# A helical minibinder against Rheinheimera FlgE

A lone tyrosine stands among the small and aliphatic side chains of a helical surface on the target, the flagellar biosynthesis protein FlgE from Rheinheimera.

Target sequence, possibly a single domain: MDVKSAFMSGVQGYQNAASSVKSATRAINQPESSSLTANLVQLKQAELTGQASVRAIKAADEMLGTVIDIRV

Starting binder, 73 residues: MNSRKRKRSELIDKLEEEFKKLIKLRRRLVIIIILKEHNSDPSRLSMEKKKNTKAFYKAAEKFEELVKELIKL

Predicted structure:
């Protein structure tokens, strides 16, 4: 997998995590449509996915930002 | 040069900050709802729920804006 593809994959993972948080928030604001416990578990899963995604994005960004292949 | 790398790094940091707000505000919303179910000051908790929900969707909007900016780089 090339670095640009890894970067975009991390961005997509982050978007998916954020969308999961957003959609569950809409559901919790409607009359008693879902379990609050299930909502908290889903939130933790989204948090972990987001943490993994941002780490992947940062790693790929470091590689993309390395424009010069300098050998010391 | 460093300009694009710096801009990209700044956007990534802002994106991470907004995501953390989403998690925090969503967690806080669940707590407010639980407290409301137990008859704790319903009027104040309704106001806090509205404020929290507004802040949440504002952060979600900013997150999406930052993603769009980041992809353009």
């Amino acid at each position: 997998m090339d670095v640009k593809s890894a970067f975009m994959s991390g961005v997509q993972g982050y978007q998916n995590a954020a969308s999961s948080v957003k959609s569950a928030t809409r559901a919790i604001n409607q009359p008693e449509s879902s379990s609050l416990t299930a909502n908290l578990v889903q939130l933790k899963q989204a948090e972990l996915t987001g943490q993994a995604s941002v780490r992947a994005i940062k790693a790929a960004d470091e590689m993309l930002g390395t424009v010069i292949d300098i050998r010391v | 040069m460093n300009s694009r790398k710096r801009k990209r790094s700044e956007l990534i940091d802002k994106l991470e900050e907004e995501f953390k707000k989403l998690i925090k505000l969503r967690r806080r919303l669940v707590i407010i709802i639980i407290l409301k179910e137990h008859n704790s000051d319903p009027s104040r908790l309704s106001m806090e729920k509205k404020k929290n929900t507004k802040a949440f969707y504002k952060a979600a909007e900013k997150f999406e804006e930052l993603v769009k900016e980041l992809i353009k780089l």

That tyrosine, target Y14, meets both helix 1 and helix 2 of the binder. All structures and binding outcomes here are computed predictions about the interface, with no experiment behind them. Mutations always refer to the binder, and each mutant is made from and compared with the parent, the best design up to that point.

1. F19N, R26Q and Y57L. In helix 1, binder F19 lies against target Y14, A17, A18, E47 and G50, while binder R26 spans target V21, A24, T25 and L43 and hydrogen-bonds to N39. Binder Y57, in helix 2, touches target K22. In this mutant, the predicted bond with the target is far weaker than in the parent. No reliable placement emerges. Losing the phenyl ring is a plausible cause, though the three effects cannot be separated.

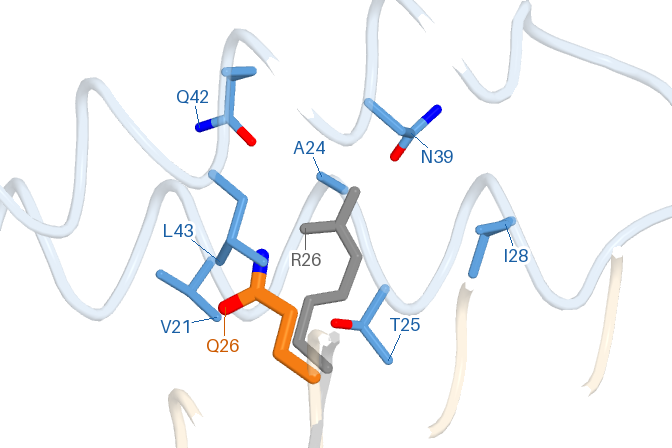
R26Q overlaid on the parent's pose, with the old side chain gray, the new one orange and target residues, including V21, N39 and L43, blue. In every panel, a dashed line is a polar contact in that particular model; the description keeps to bonds found in a majority of the models.

2. K5A, F19D and R26Q. Binder K5, early in helix 1, forms a salt bridge with target D61 and touches G65; positions 19 and 26 start with the contacts just described. With these mutations present, the binder's hold is expected to loosen greatly. The binding geometry is uncertain. A carboxylate at position 19 would probably suit neither the nonpolar surface nor nearby target E47.

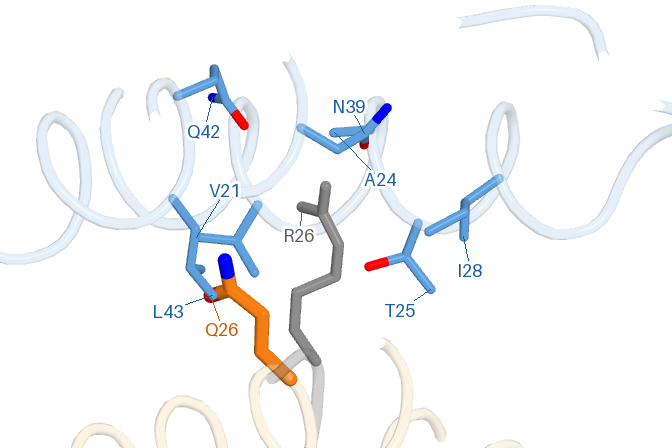
R26Q overlaid on the parent's pose, near target A24, T25 and N39.

3. I34G, E61D, K68N and I71L. Binder I34 touches target L36, and binder I71, late in helix 2, touches target M8 and V11. The other two positions have no lasting partner. This mutant is likely a better binder than the parent, by prediction, and becomes the new parent. Binder G34 loses its contact and L71 keeps only target M8, but binder V30, K49 and Y57 gain target N39, I28 and T25, respectively. Binder R26 loses its hydrogen bond to the target N39 backbone. These contacts do not clearly explain the gain.

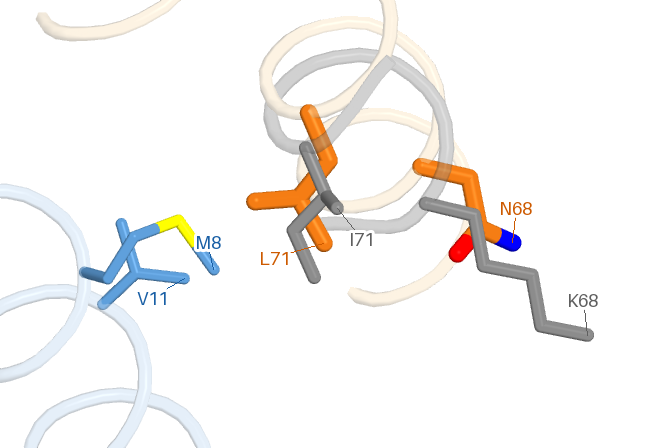
I71L and K68N, with target M8 and V11.

4. E16D, F19Y, E37P and L71M. Binder E16 rests on target V54 and pairs with K58, and binder F19 sits beside target Y14. Binder E37 grazes target E32, and binder L71 meets target M8. Predicted affinity following these mutations turns out much lower. The complex has no dependable geometry. The added hydroxyl may not fit, aspartate may fall short of the lysine, and proline may disturb helix 1.

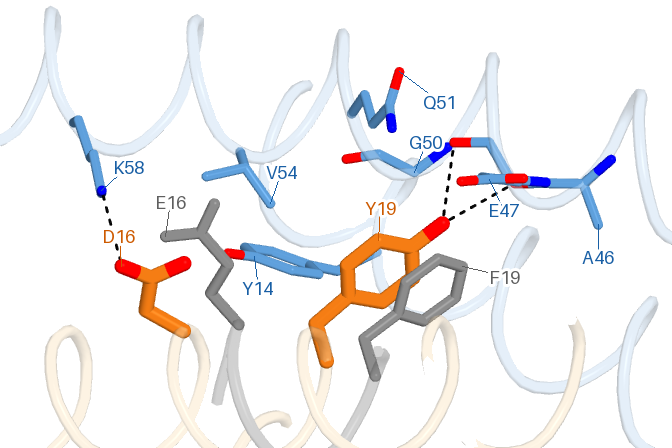
F19Y and E16D, with target Y14, E47, V54 and K58.

5. The binder is changed by D13Q, F19D, E37K and F56I. Binder D13 and E37 skim target K58 and E32, respectively. Binder F19 adjoins target Y14, and binder F56, in helix 2, covers target V21, K22 and T25. What follows for modelled binding is severe impairment. The binder moves, leaving its D19 against target Q51 and its I56 against target T25 alone. Removing both rings probably costs much of the nonpolar packing.

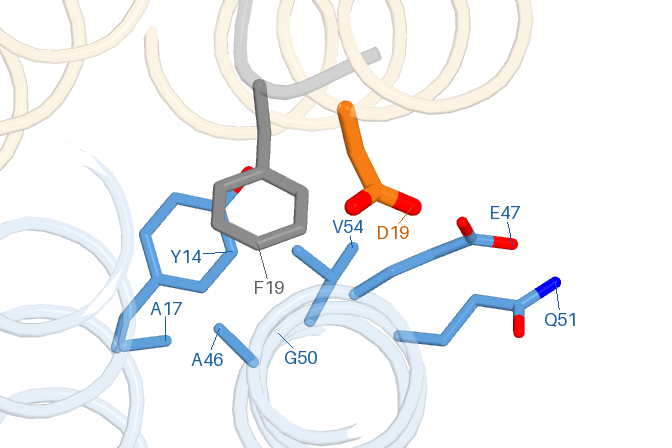
F19D, with target Y14, E47, G50 and Q51.

6. I23V, R26Q, V30T and Y57L. Binder I23 contacts target L43 and E47, binder R26 hydrogen-bonds to target N39, and binder V30 meets target L36, N39 and L40. Binder Y57 touches target K22 and T25 and bonds to the target R26 backbone. Computationally, this mutant binds very unfavorably compared with the parent. It cannot be placed with confidence. Trimming several interface side chains together may remove too much packing, but no single cause stands out.

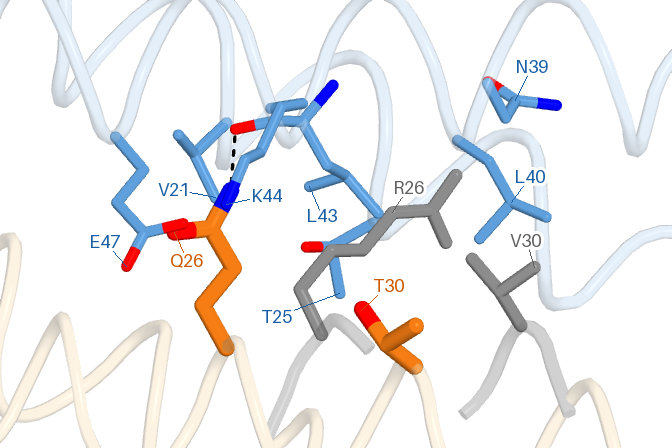
R26Q and V30T, with target V21, N39, L40 and L43.

7. K5D, I12V, Y57L and F63G. Binder K5 pairs with target D61 and E62, and binder I12 lies on target I57, K58 and D61. Binder Y57 meets target K22 and T25, and binder F63 covers target Y14 and A18. In this mutant, the computed bond with the target is weaker than in the parent. The binder repositions; its V12 and L57 still pack, but D5 and G63 make only glancing contact. Charge reversal and the missing ring at 63 are the likely costs.

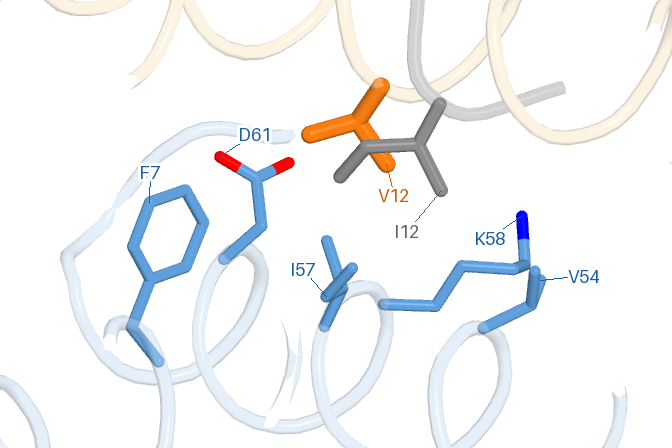
I12V, with target F7, I57, K58 and D61.

8. S9R, R26Q and V30T, all in helix 1. Binder S9 hydrogen-bonds to target D61. Binder R26 spans target V21, A24, T25 and L43 and bonds to N39, while binder V30 touches target L36, N39 and L40. Provided all three mutations are present, the binder's hold is predicted to tighten, and this mutant becomes the parent. Binder R9 forms a salt bridge with target D61. Binder Q26 and T30 both hydrogen-bond to target N39 while keeping nonpolar contacts, which plausibly suits an amide set among leucines. Mutant 6 shares this pair, so its loss may stem from I23V or Y57L, or from lacking S9R.

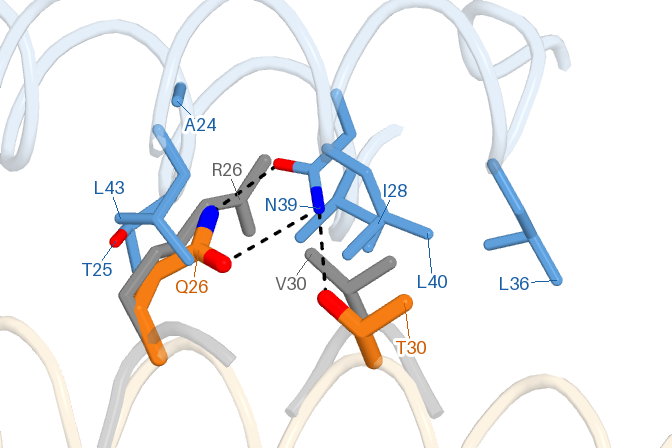
R26Q and V30T, with target I28, L36, N39, L40 and L43.

9. Q26I, E64I and V67G. Binder Q26 touches target V21 and L43 and bonds to N39. In helix 2, binder V67 rests on target Q15, which binder E64 only brushes. The prediction for this combination: likely a far poorer binder than the parent. No trustworthy arrangement is found. Isoleucine cannot supply the side-chain hydrogen bond, and glycine may destabilize helix 2.

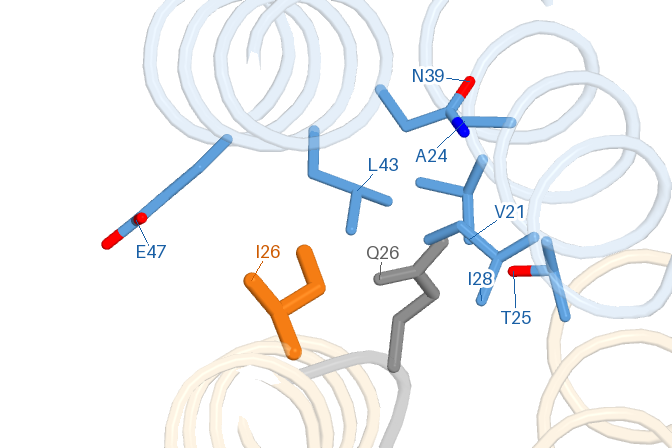
Q26I, with target V21, N39 and L43.

10. F19L, L29A, I33Y and Y57H. Binder F19 occupies the patch between target Y14 and G50, binder L29 and I33 both contact target I28, and binder Y57 meets target T25. Computed affinity following these mutations turns out far lower. The binder's position is unresolved. Leucine may not replace a flat ring despite being hydrophobic, though the changes around target I28 could matter as much.

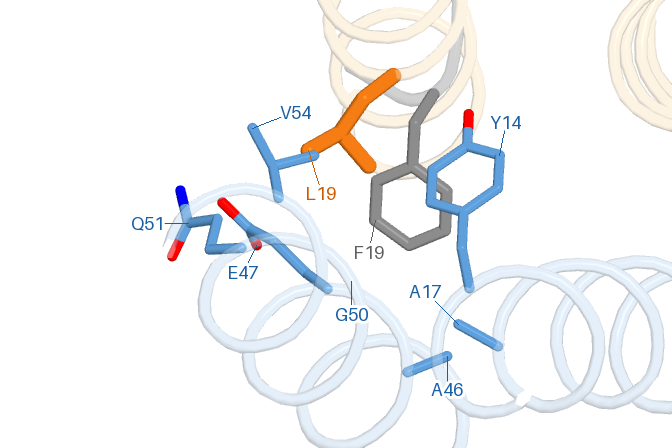
F19L, with target Y14, A17, E47 and G50.

11. The binder is changed by D13S, L15G and E37Y. Binder L15 leans on target Y14, while binder D13 and E37 just reach target K58 and L36, respectively. What follows for predicted binding is impairment. Binder S13 and Y37 have no persistent partners, and the binder backbone at 15 and 16 hydrogen-bonds to target Y14. Those bonds apparently do not repay the lost leucine packing and glycine's cost to the helix.

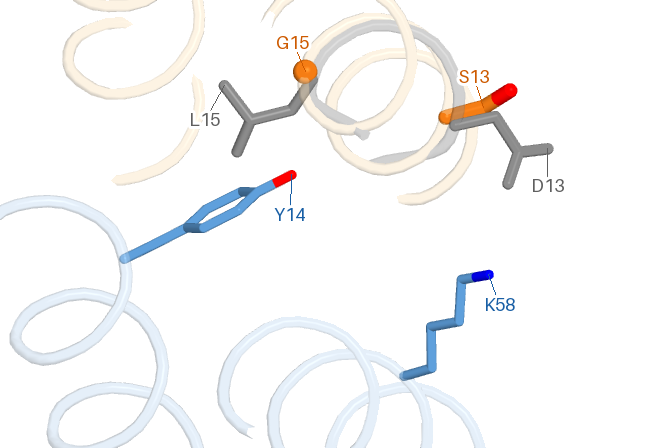
L15G and D13S, with target Y14 and K58.

12. K5N, I23M and Y57Q. Binder K5 pairs with target D61 and bonds to the target backbone at D61 and G65. Binder I23 sits on target L43 and E47, and binder Y57 on target T25. Computationally, this mutant binds much less favorably than the parent. The binder settles differently: its N5 and Q57 disengage, M23 keeps only target E47, and binder F19 leaves target A17 and A18. The loss probably reflects several weakened sites.

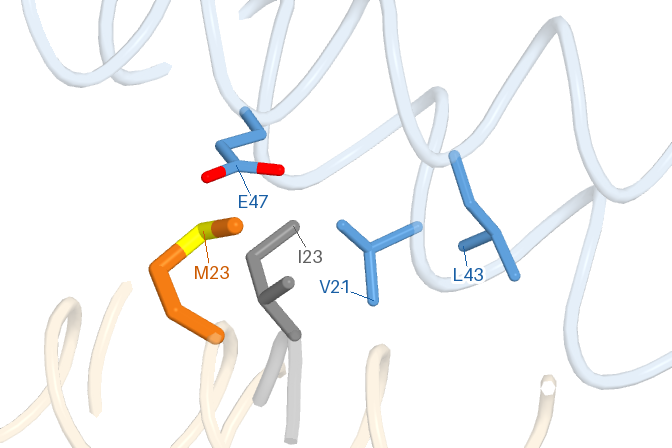
I23M, with target V21, L43 and E47.

13. M1T, Q26Y and L29S. Binder M1 has no regular contact, binder Q26 bonds to target N39, and binder L29 lies against target I28. In this mutant, the modelled bond with the target is weaker than in the parent. Binder Y26 spreads over target A24, T25, I28 and L43, while binder S29 hardly reaches the target. Neither position 26 nor 30 now bonds to target N39, suggesting that bulk is a poor substitute for that polar pairing.

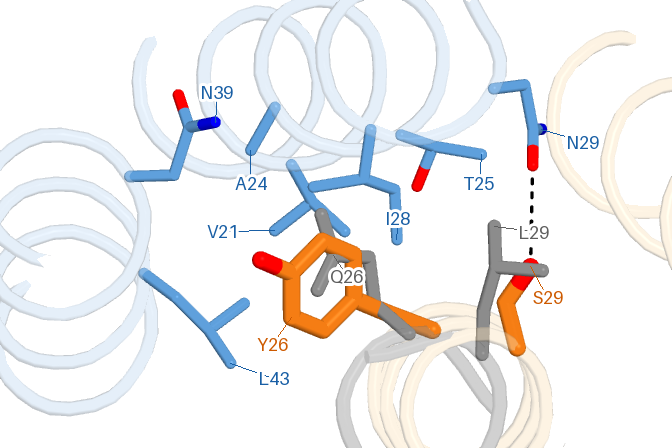
Q26Y and L29S, with target T25, I28, N29 and N39.

14. R9M, F19H and V67A. Binder R9 pairs with target D61, binder F19 nestles beside target Y14, and binder V67 touches target Q15. With these mutations present, the binder's hold is predicted to loosen sharply. No binding mode is well supported. Methionine cannot form the salt bridge, and histidine, although aromatic, may be too polar for position 19.

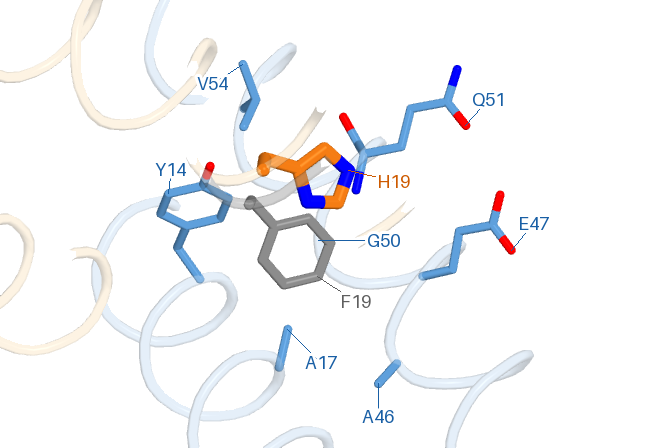
F19H, with target Y14, A17, E47 and G50.

15. E16M, I23W, K49Y and Y57H. Binder E16 pairs with target K58, binder I23 contacts target L43 and E47, and binder K49 and Y57 touch target N29 and T25, respectively. The computed verdict: likely a much poorer binder than the parent. Its contacts cannot be assigned reliably. Tryptophan may crowd target L43, and methionine gives up the charge that matches target K58.

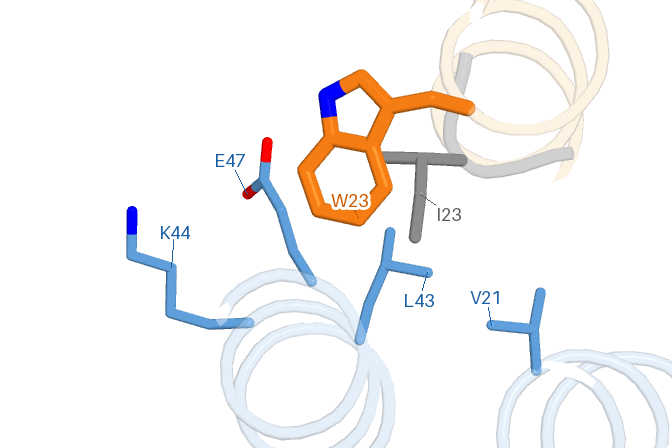
I23W overlaid on the parent's pose, with target V21, L43, K44 and E47.

16. M1I, R4K, E37Q and F56K. Binder M1 and R4 make no sustained contact, binder E37 grazes target L36, and binder F56 covers target V21, K22 and T25. Predicted affinity after these mutations turns out much lower. Binder K56 hydrogen-bonds to target T25 and the backbone of V21 and K22, and binder Q37 reaches target P31. As the only substantial contact mutated, position 56 is the likeliest cause, with new polar bonds apparently failing to replace the ring's packing.

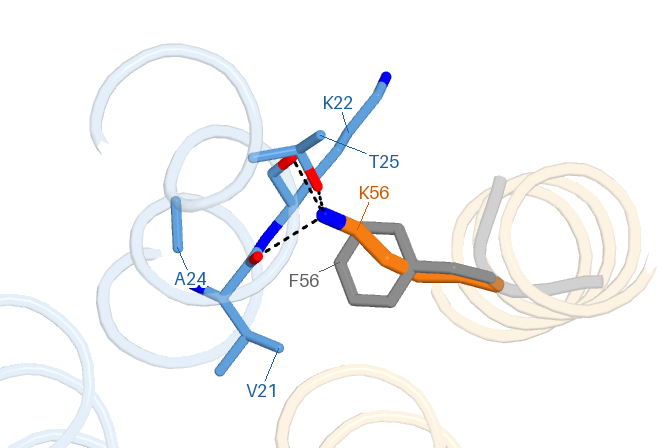
F56K, with target V21, K22, A24 and T25.

17. The binder is changed by R4M, R9F and L15R. Binder R4 has no consistent partner, binder R9 pairs with target D61, and binder L15 rests on target Y14. What follows for computed binding is a large impairment. Binder M4 stays unengaged, while F9 and R15 merely brush the old partners. The likely problem is a double mismatch, with a nonpolar ring facing an acid and a charge replacing hydrophobic packing.

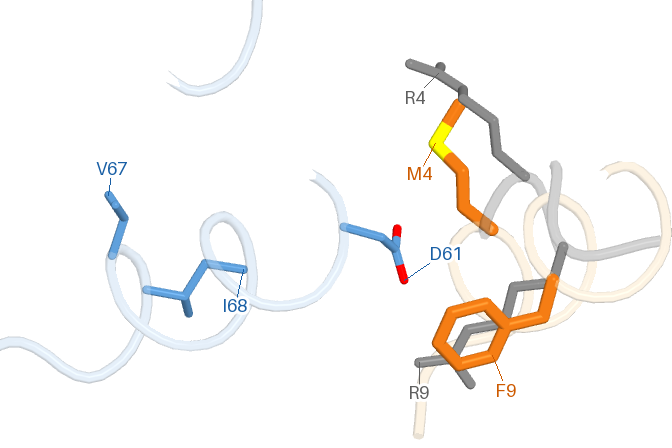
R9F and R4M, with target D61, V67 and I68.

The best design overall is mutant 8, which carries S9R, R26Q and V30T along with I34G, E61D, K68N and I71L from mutant 3. It is predicted to bind better than the start, through a confidently modelled interface.

Final sequence: MNSRKRKRRELIDKLEEEFKKLIKLQRRLTIIIGLKEHNSDPSRLSMEKKKNTKAFYKAADKFEELVNELLKL

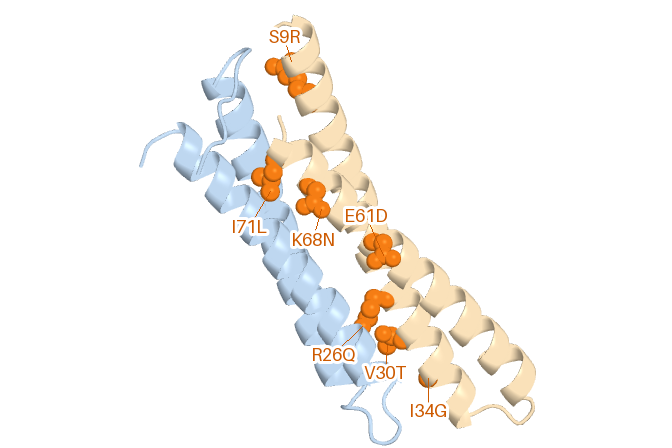
The final complex, with the target pale blue, the binder pale orange and side chains that differ from the start as orange spheres.

Every mutant combines several mutations, so preferences at single positions are inferences. In the middle of the interface, the predictions favor a hydrophobic core: binder F19, L15 and F63 around target Y14, binder I23 against target L43, and binder F56 over target V21, K22 and T25. Every mutant that replaces binder F19, I23 or F56 is predicted to bind far worse, even when the substitution is conservative.

Around that core, the predictions favor matched polar groups. Binder K5, R8 and R9 bring positive charge to target D61, while binder E16 and R27 pair with target K58 and E47, respectively. Neutral hydrogen-bonding side chains at binder 26 and 30 suit target N39, with aliphatic ones at 29 and 33 covering target I28. The predictions argue against polar or charged residues in the core, glycine in place of a central packing residue, bulky or nonpolar side chains that give up the bonds to target N39, and removing positive charge near target D61.